Student: The target is a DUF3467 domain-containing protein from Eisenbacteria bacterium.

Target sequence: MSLLGRDAGGEGTPQGPPPGAPGPAPHQVKVELGEKEAEGIYSNLVLLTHSPSEFLFDFARILPGVPKAKVYARIIMTPQNAKGLLGVLQKNLEAYEKKHGKVPAHGDFPPHRDIGFK

Starting binder: GPPPLTFQEIINRVVEAWNRASTPEEKQAALDRLAEEIARRLAPGQRVEVLVRDEGGGPPYRLVAEKPQ

This is the structural model for those sequences.
Amino acid sequence: MSLLGRDAGGEGTPQGPPPGAPGPAPHQVKVELGEKEAEGIYSNLVLLTHSPSEFLFDFARILPGVPKAKVYARIIMTPQNAKGLLGVLQKNLEAYEKKHGKVPAHGDFPPHRDIGFK
Amino acid sequence: GPPPLTFQEIINRVVEAWNRASTPEEKQAALDRLAEEIARRLAPGQRVEVLVRDEGGGPPYRLVAEKPQ
């Protein structure tokens, strides 16, 4: 004899994860930096590729004598955001060079080292 | 033919070529040869660029591999 009936108290519980969970906070989002992320990641290798919808950046570090390099961070952004990053980076490099001198680019390698930020 | 390389496989090959080469000239030459091999193993229309610098500094090295549509 069914004591509770399958329907007696069951309608109060959603069947899966509650779909009513609110989305992210309102369209204003505070940016916080966690303690682990504040340590930062040094990267001397970046792999860049894209698809029609995304730009992908895989950041890794090659160490002398280490046979493999792990990807420590994968950043994915829209092509629009990647284009914005390029512009901001370019402006910042121009300002840097006015104060600190030219940064050699790939392909115009004088035998001159530039260790700008460690 | 063989499936396209994954990004991790590309990075592993860069590290292998890097570790086998001794001088900056040898490292860049190894990456240039590797780029040709990787390009044949990309998906049609795919382009991959890798920028790498020795941890001790010096000029960066660049690999560019692209497979036509």

Tutor: Every structure and binding outcome here is predicted by modeling, not measured.

Student: What happens when the binder takes E49W and Y61T?

Tutor: Predicted affinity is much lower. Binder E49 pairs backbone to backbone with target L48, while binder Y61 only grazes target H106. The candidate has no reliable placement on the target. A bulky tryptophan might disturb the strand pairing, but the two effects cannot be separated.

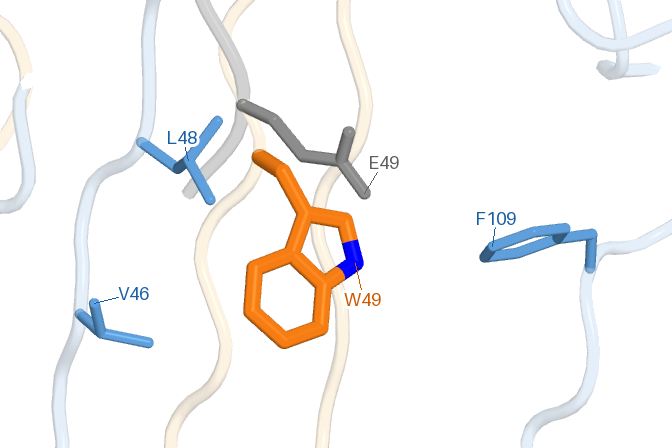
E49W beside target V46, L48 and F109, with the old side chain gray, the new one orange and target residues blue. Dashes in these pictures mark polar contacts in a single prediction; the description keeps to bonds found in a majority of the models.

Student: What about N12A, N19A and E49R?

Tutor: Again predicted affinity falls far, and the binding position becomes uncertain. Binder N19 hydrogen-bonds to the backbone of target V66, which alanine's side chain cannot do. The candidate also trims N12, near target K68, and reverses the charge at 49, so any of the three could contribute.

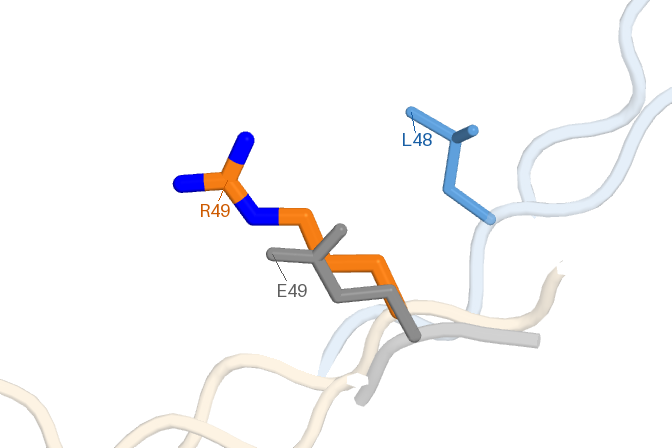
E49R beside target L48.

Student: And I11A alone?

Tutor: Predicted affinity is much lower. I11, on the binder's first helix, nestles against target L45 and L47. Alanine probably leaves a gap over this hydrophobic patch, and no dependable complex emerges.

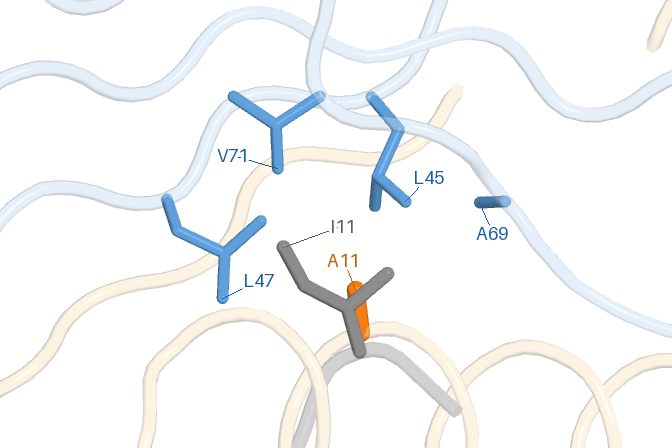
I11A with target L45, L47, A69 and V71.

Student: How does N12S fare?

Tutor: It lowers predicted affinity and leaves the binding arrangement in doubt. Binder N12 hardly reaches target K68, so the contacts do not explain the loss.

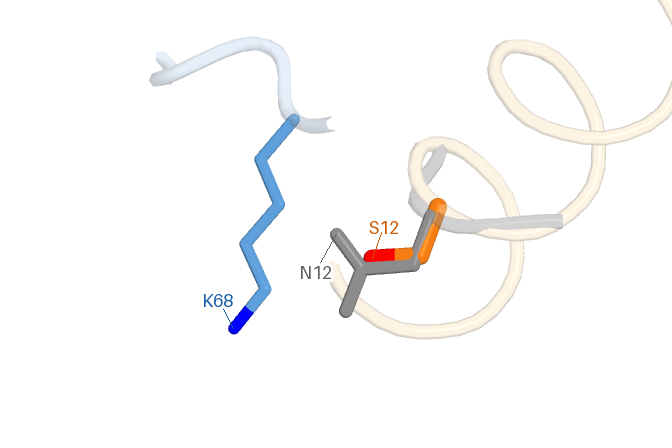
N12S beside target K68.

Student: Suppose we combine F7L, R47D and E49Y.

Tutor: Predicted affinity drops sharply. Binder F7 rests against target L47, T49 and L56, while binder R47 and E49 use their backbones to bond to target T49 and L48. Neighboring parts of the interface change at once, and without a credible placement, none can be singled out.

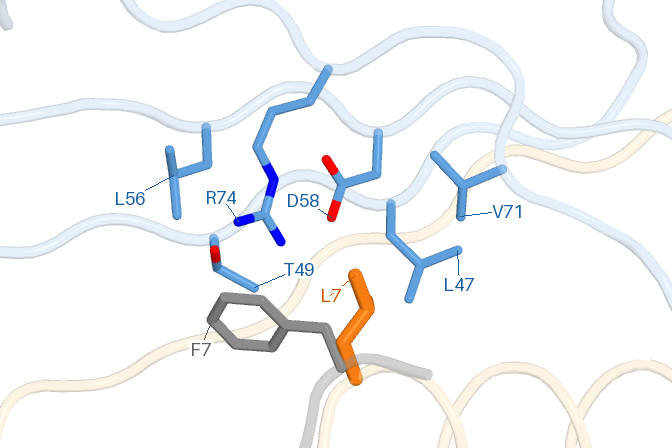
F7L with target L47, T49, L56, D58 and R74.

Student: What do V15L and N19T do?

Tutor: They give much lower predicted affinity and no trustworthy complex. Binder V15 fits against target loop residues I62, P67, K68 and A69. Leucine may crowd that loop, or the shorter threonine may miss the bond that binder N19 makes to target V66.

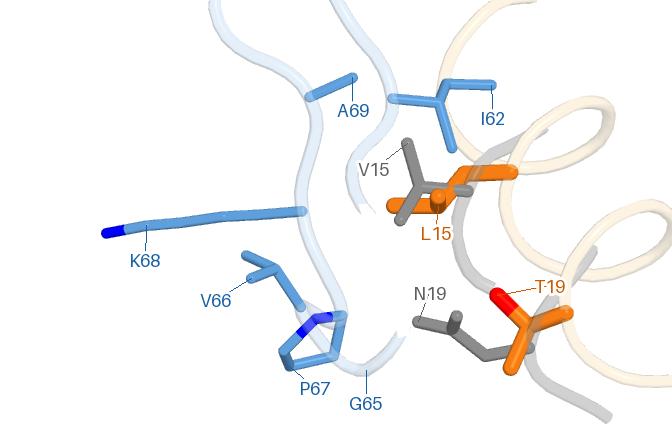
V15L and N19T with target I62, V66, P67, K68 and A69.

Student: How about Q8R with E55Y?

Tutor: Predicted affinity is lower. Binder Q8 hydrogen-bonds to the backbone of target A69, and binder E55 touches target Y42 and forms a salt bridge with target R61. Tyrosine lacks the charge for that bridge, but the candidate's position is too uncertain to show which change matters.

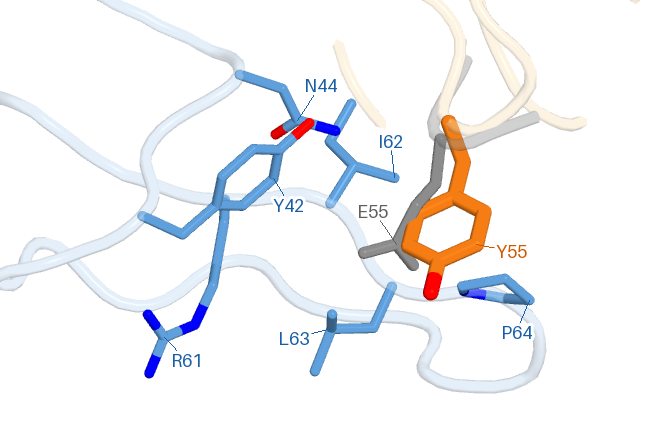
E55Y with target Y42, N44 and R61.

Student: And F7H?

Tutor: Predicted affinity is about the same. Histidine keeps contact with target L47 and L56, loses T49, and adds hydrogen bonds to target D58 and R74. Elsewhere, binder E55 leaves target Y42. The gains may offset the losses, suggesting that this spot accepts a polar side chain. The starting design remains the running best.

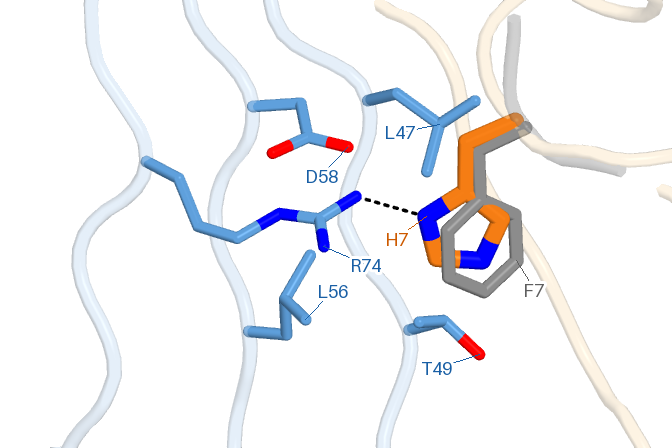
F7H with target L47, T49, L56, D58 and R74.

Student: What does R53Q give?

Tutor: Higher predicted affinity, so it becomes the running best. In this binder loop, glutamine makes the same backbone hydrogen bonds to target N44 as arginine, and binder E55 loses its contact with target Y42. Those contacts do not explain the gain, though a smaller, neutral side chain may sit more comfortably here.

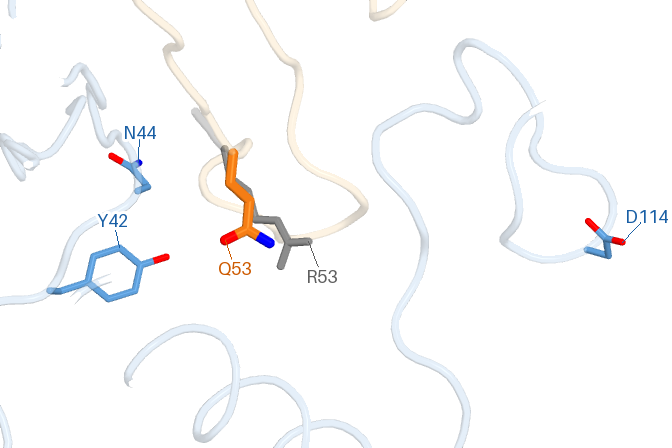
R53Q with target Y42, N44 and D114.

Student: Building on that, what about Q46W and P59F?

Tutor: Predicted affinity is far lower, with no convincing placement. Binder Q46 only brushes target T49, and binder P59 has no consistent partner in the running best, so lost contacts explain little. Adding aromatic bulk or removing proline's rigidity could alter the binder's shape.

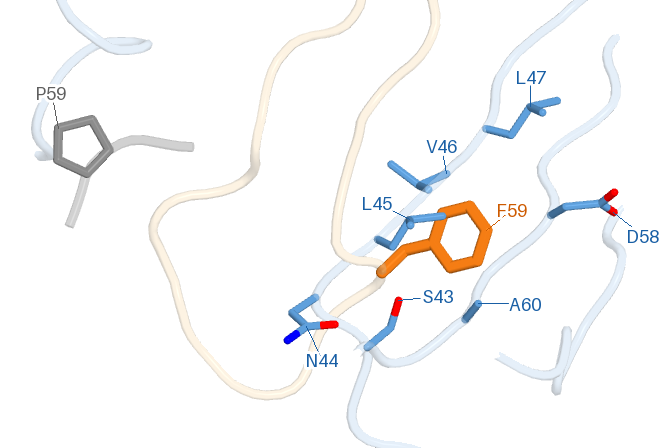
P59F, overlaid on the earlier design's pose, with target N44, L45, V46 and L47.

Student: And V50P with P59S?

Tutor: Predicted affinity falls steeply, and the complex is poorly defined. V50, in the binder's pairing strand, lies against target L45 and L47. Proline lacks a backbone NH and tends to distort strands, making it a plausible cause, although the loop change is not tested separately.

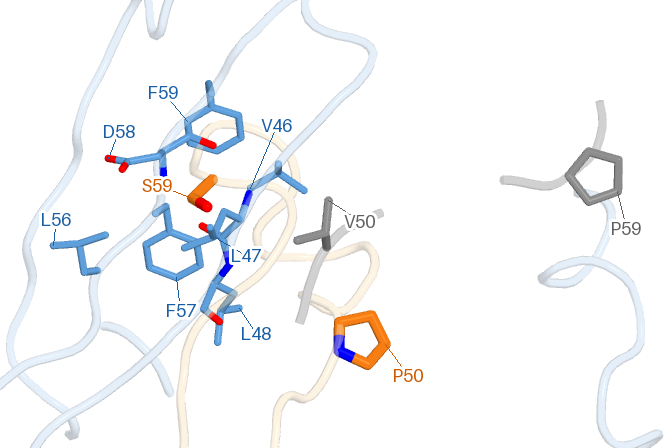
V50P and P59S, overlaid on the earlier design's pose, with target V46, L47, L48 and F57.

Student: What comes of I10L, L51M and E55D?

Tutor: Much lower predicted affinity, without a reliable binding position. Binder I10 touches target L47, binder L51 pairs with and leans against target V46, and binder E55 forms a salt bridge with target R61. Each change preserves the general chemistry, so shape or reach may matter in at least one place.

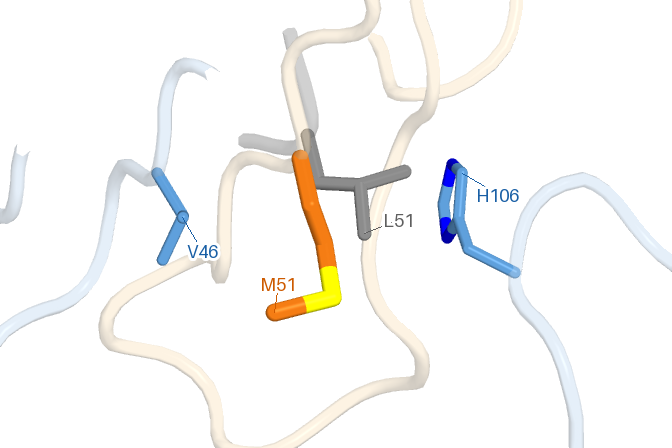
L51M with target V46 and H106.

Student: How does I11V compare?

Tutor: Predicted affinity is lower. Valine still meets target L45 and picks up A69, but no longer reaches L47, while binder V15 loses target A69. Together with the alanine result, this suggests that the patch needs isoleucine's full length.

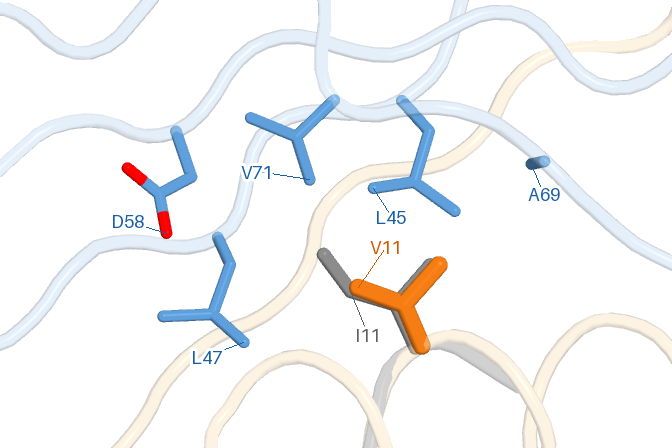
I11V with target L45, L47 and A69.

Student: What about N19Q and E49S?

Tutor: Predicted affinity rises, and both changes enter the running best. Binder Q19 keeps the hydrogen bond to the backbone of target V66, and binder S49 keeps the pairing with target L48. Binder V15 loses target A69, and binder Q53 loses one bond to target N44, so the contacts do not account for the gain. Glutamine's reach or serine's small size might help.

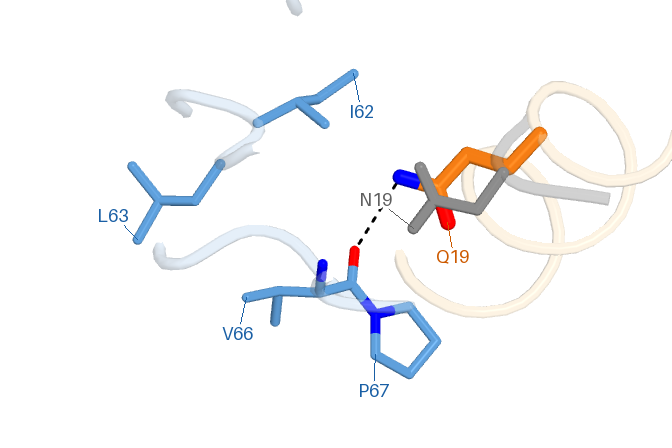
N19Q with target I62, L63, V66 and P67.

Student: And if we add F7R?

Tutor: Predicted affinity is higher, and R7 is carried forward. Arginine loses target L47 but still lies along T49 and L56. It adds hydrogen bonds to T49 and the L56 backbone, plus a salt bridge with target D58. These probably outweigh the nearby positive charge of target R74, and that bridge may be the advantage over histidine. Elsewhere, binder E16 gains target P67, and binder V48 gains target T49 as binder R47 loses its bond there.

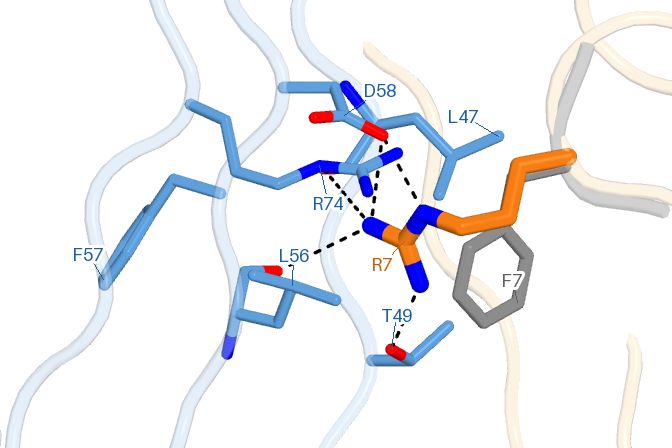
F7R with target L47, T49, L56, D58 and R74.

Student: What does S49M do?

Tutor: It makes predicted affinity much lower. The backbone pairing with target L48 survives. Binder E16 loses target P67, while binder V52 and E55 gain contacts with target I62 and R61, respectively. That hardly explains so large a drop, but a long side chain may suit position 49 poorly, consistent with the earlier candidates carrying tryptophan, arginine or tyrosine there.

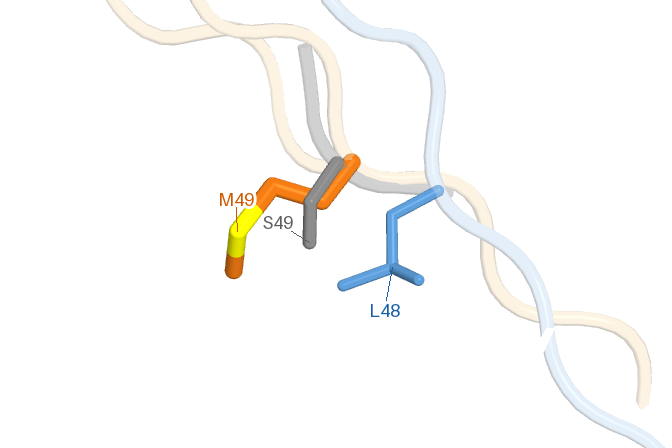
S49M beside target L48.

Student: How do E16P, W18V and Y61F fare together?

Tutor: Predicted affinity goes up, and all three join the running best. Binder P16 touches target P67, as glutamate does, whereas binder V18 and F61 give up contacts with target I62 and H106. Meanwhile, binder R7 gains target L47, and binder Q53 hydrogen-bonds to target Y42. The binder may be settling into a better fit, though no single change can take the credit.

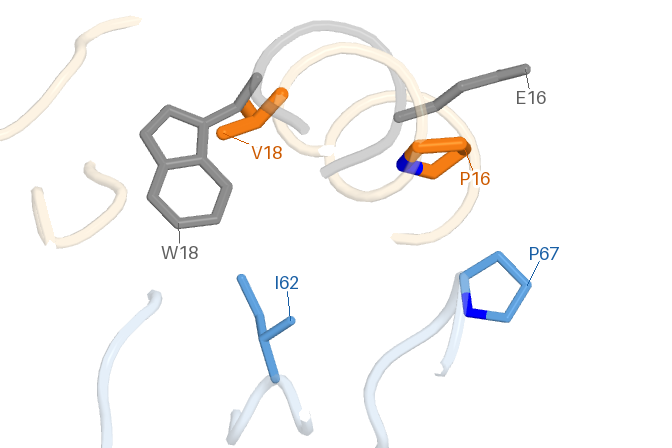
E16P and W18V with target I62 and P67.

Student: What about V48K?

Tutor: Predicted affinity is lower. Binder V48 touches target L47 and T49, and lysine keeps only T49. Binder I10 also loses target L47, and binder P16 loses target P67. A flexible, charged side chain probably loosens the hydrophobic cluster around that leucine.

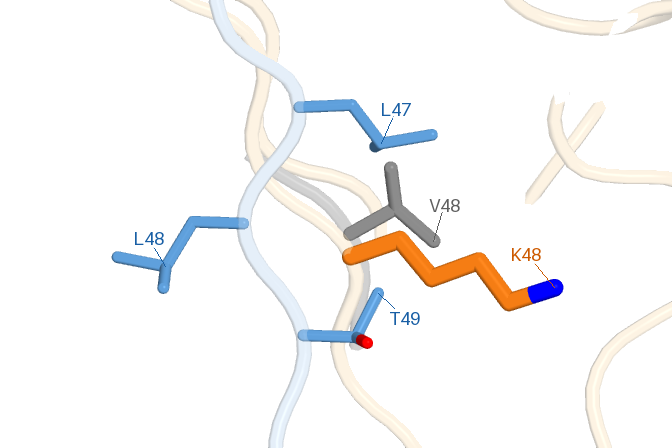
V48K with target L47, L48 and T49.

Student: And S49G, Q53L and R62K?

Tutor: Predicted affinity is much lower. Binder G49 still pairs with target L48, though glycine may make the strand too flexible. Binder L53 stays against target N44 but loses the hydrogen bond to Y42, and binder K62 loses arginine's hydrogen bond and packing with target H106. Binder E55 gains a bond to target N44, while binder P16 leaves target P67. The losses may add up, but their shares are unknown.

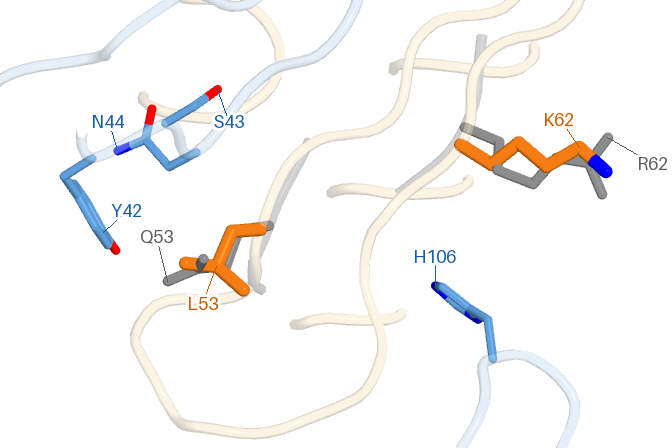
Q53L and R62K with target Y42, S43, N44 and H106.

Student: Which design is best overall?

Tutor: The one carrying F7R, E16P, W18V, N19Q, E49S, R53Q and Y61F. Its predicted affinity is much higher than the starting design's, and its interface is modeled with confidence.

Final binder: GPPPLTRQEIINRVVPAVQRASTPEEKQAALDRLAEEIARRLAPGQRVSVLVQDEGGGPPFRLVAEKPQ

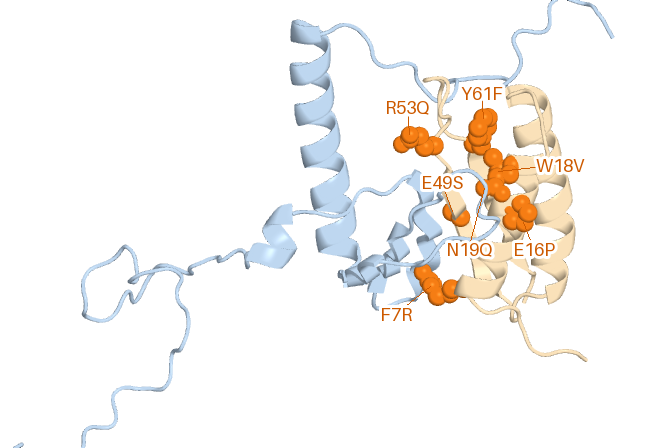
The whole final complex, with the target pale blue, the binder pale orange and side chains that differ from the start as orange spheres.

Student: So what does this target want from a binder?

Tutor: The predictions favor a strand and a helix working together. Binder residues 49, 51 and 53 pair through their backbones with target L48, V46 and N44. Hydrophobic side chains at binder 10, 11, 48, 50 and 52 cover target L45 and L47, with the best evidence for isoleucine at 11 and valine at 48.

Around that core, they favor arginine at binder 7, reaching target D58, and glutamine at binder 53, beside target Y42 and N44. Serine is favored over methionine at binder 49. In the best design, binder Q8 and Q19 hydrogen-bond to the backbones of target A69 and V66, binder V15 and P16 rest against the loop around target P67, and binder P59 and R62 meet target H106. Those preferences are less certain, since none is tested alone.

The predictions argue against shrinking binder 11, putting lysine at 48, methionine at 49 or serine at 12. Other bulky residues at 49, and proline or glycine in the pairing strand, also look unfavorable, though they appear only alongside other changes.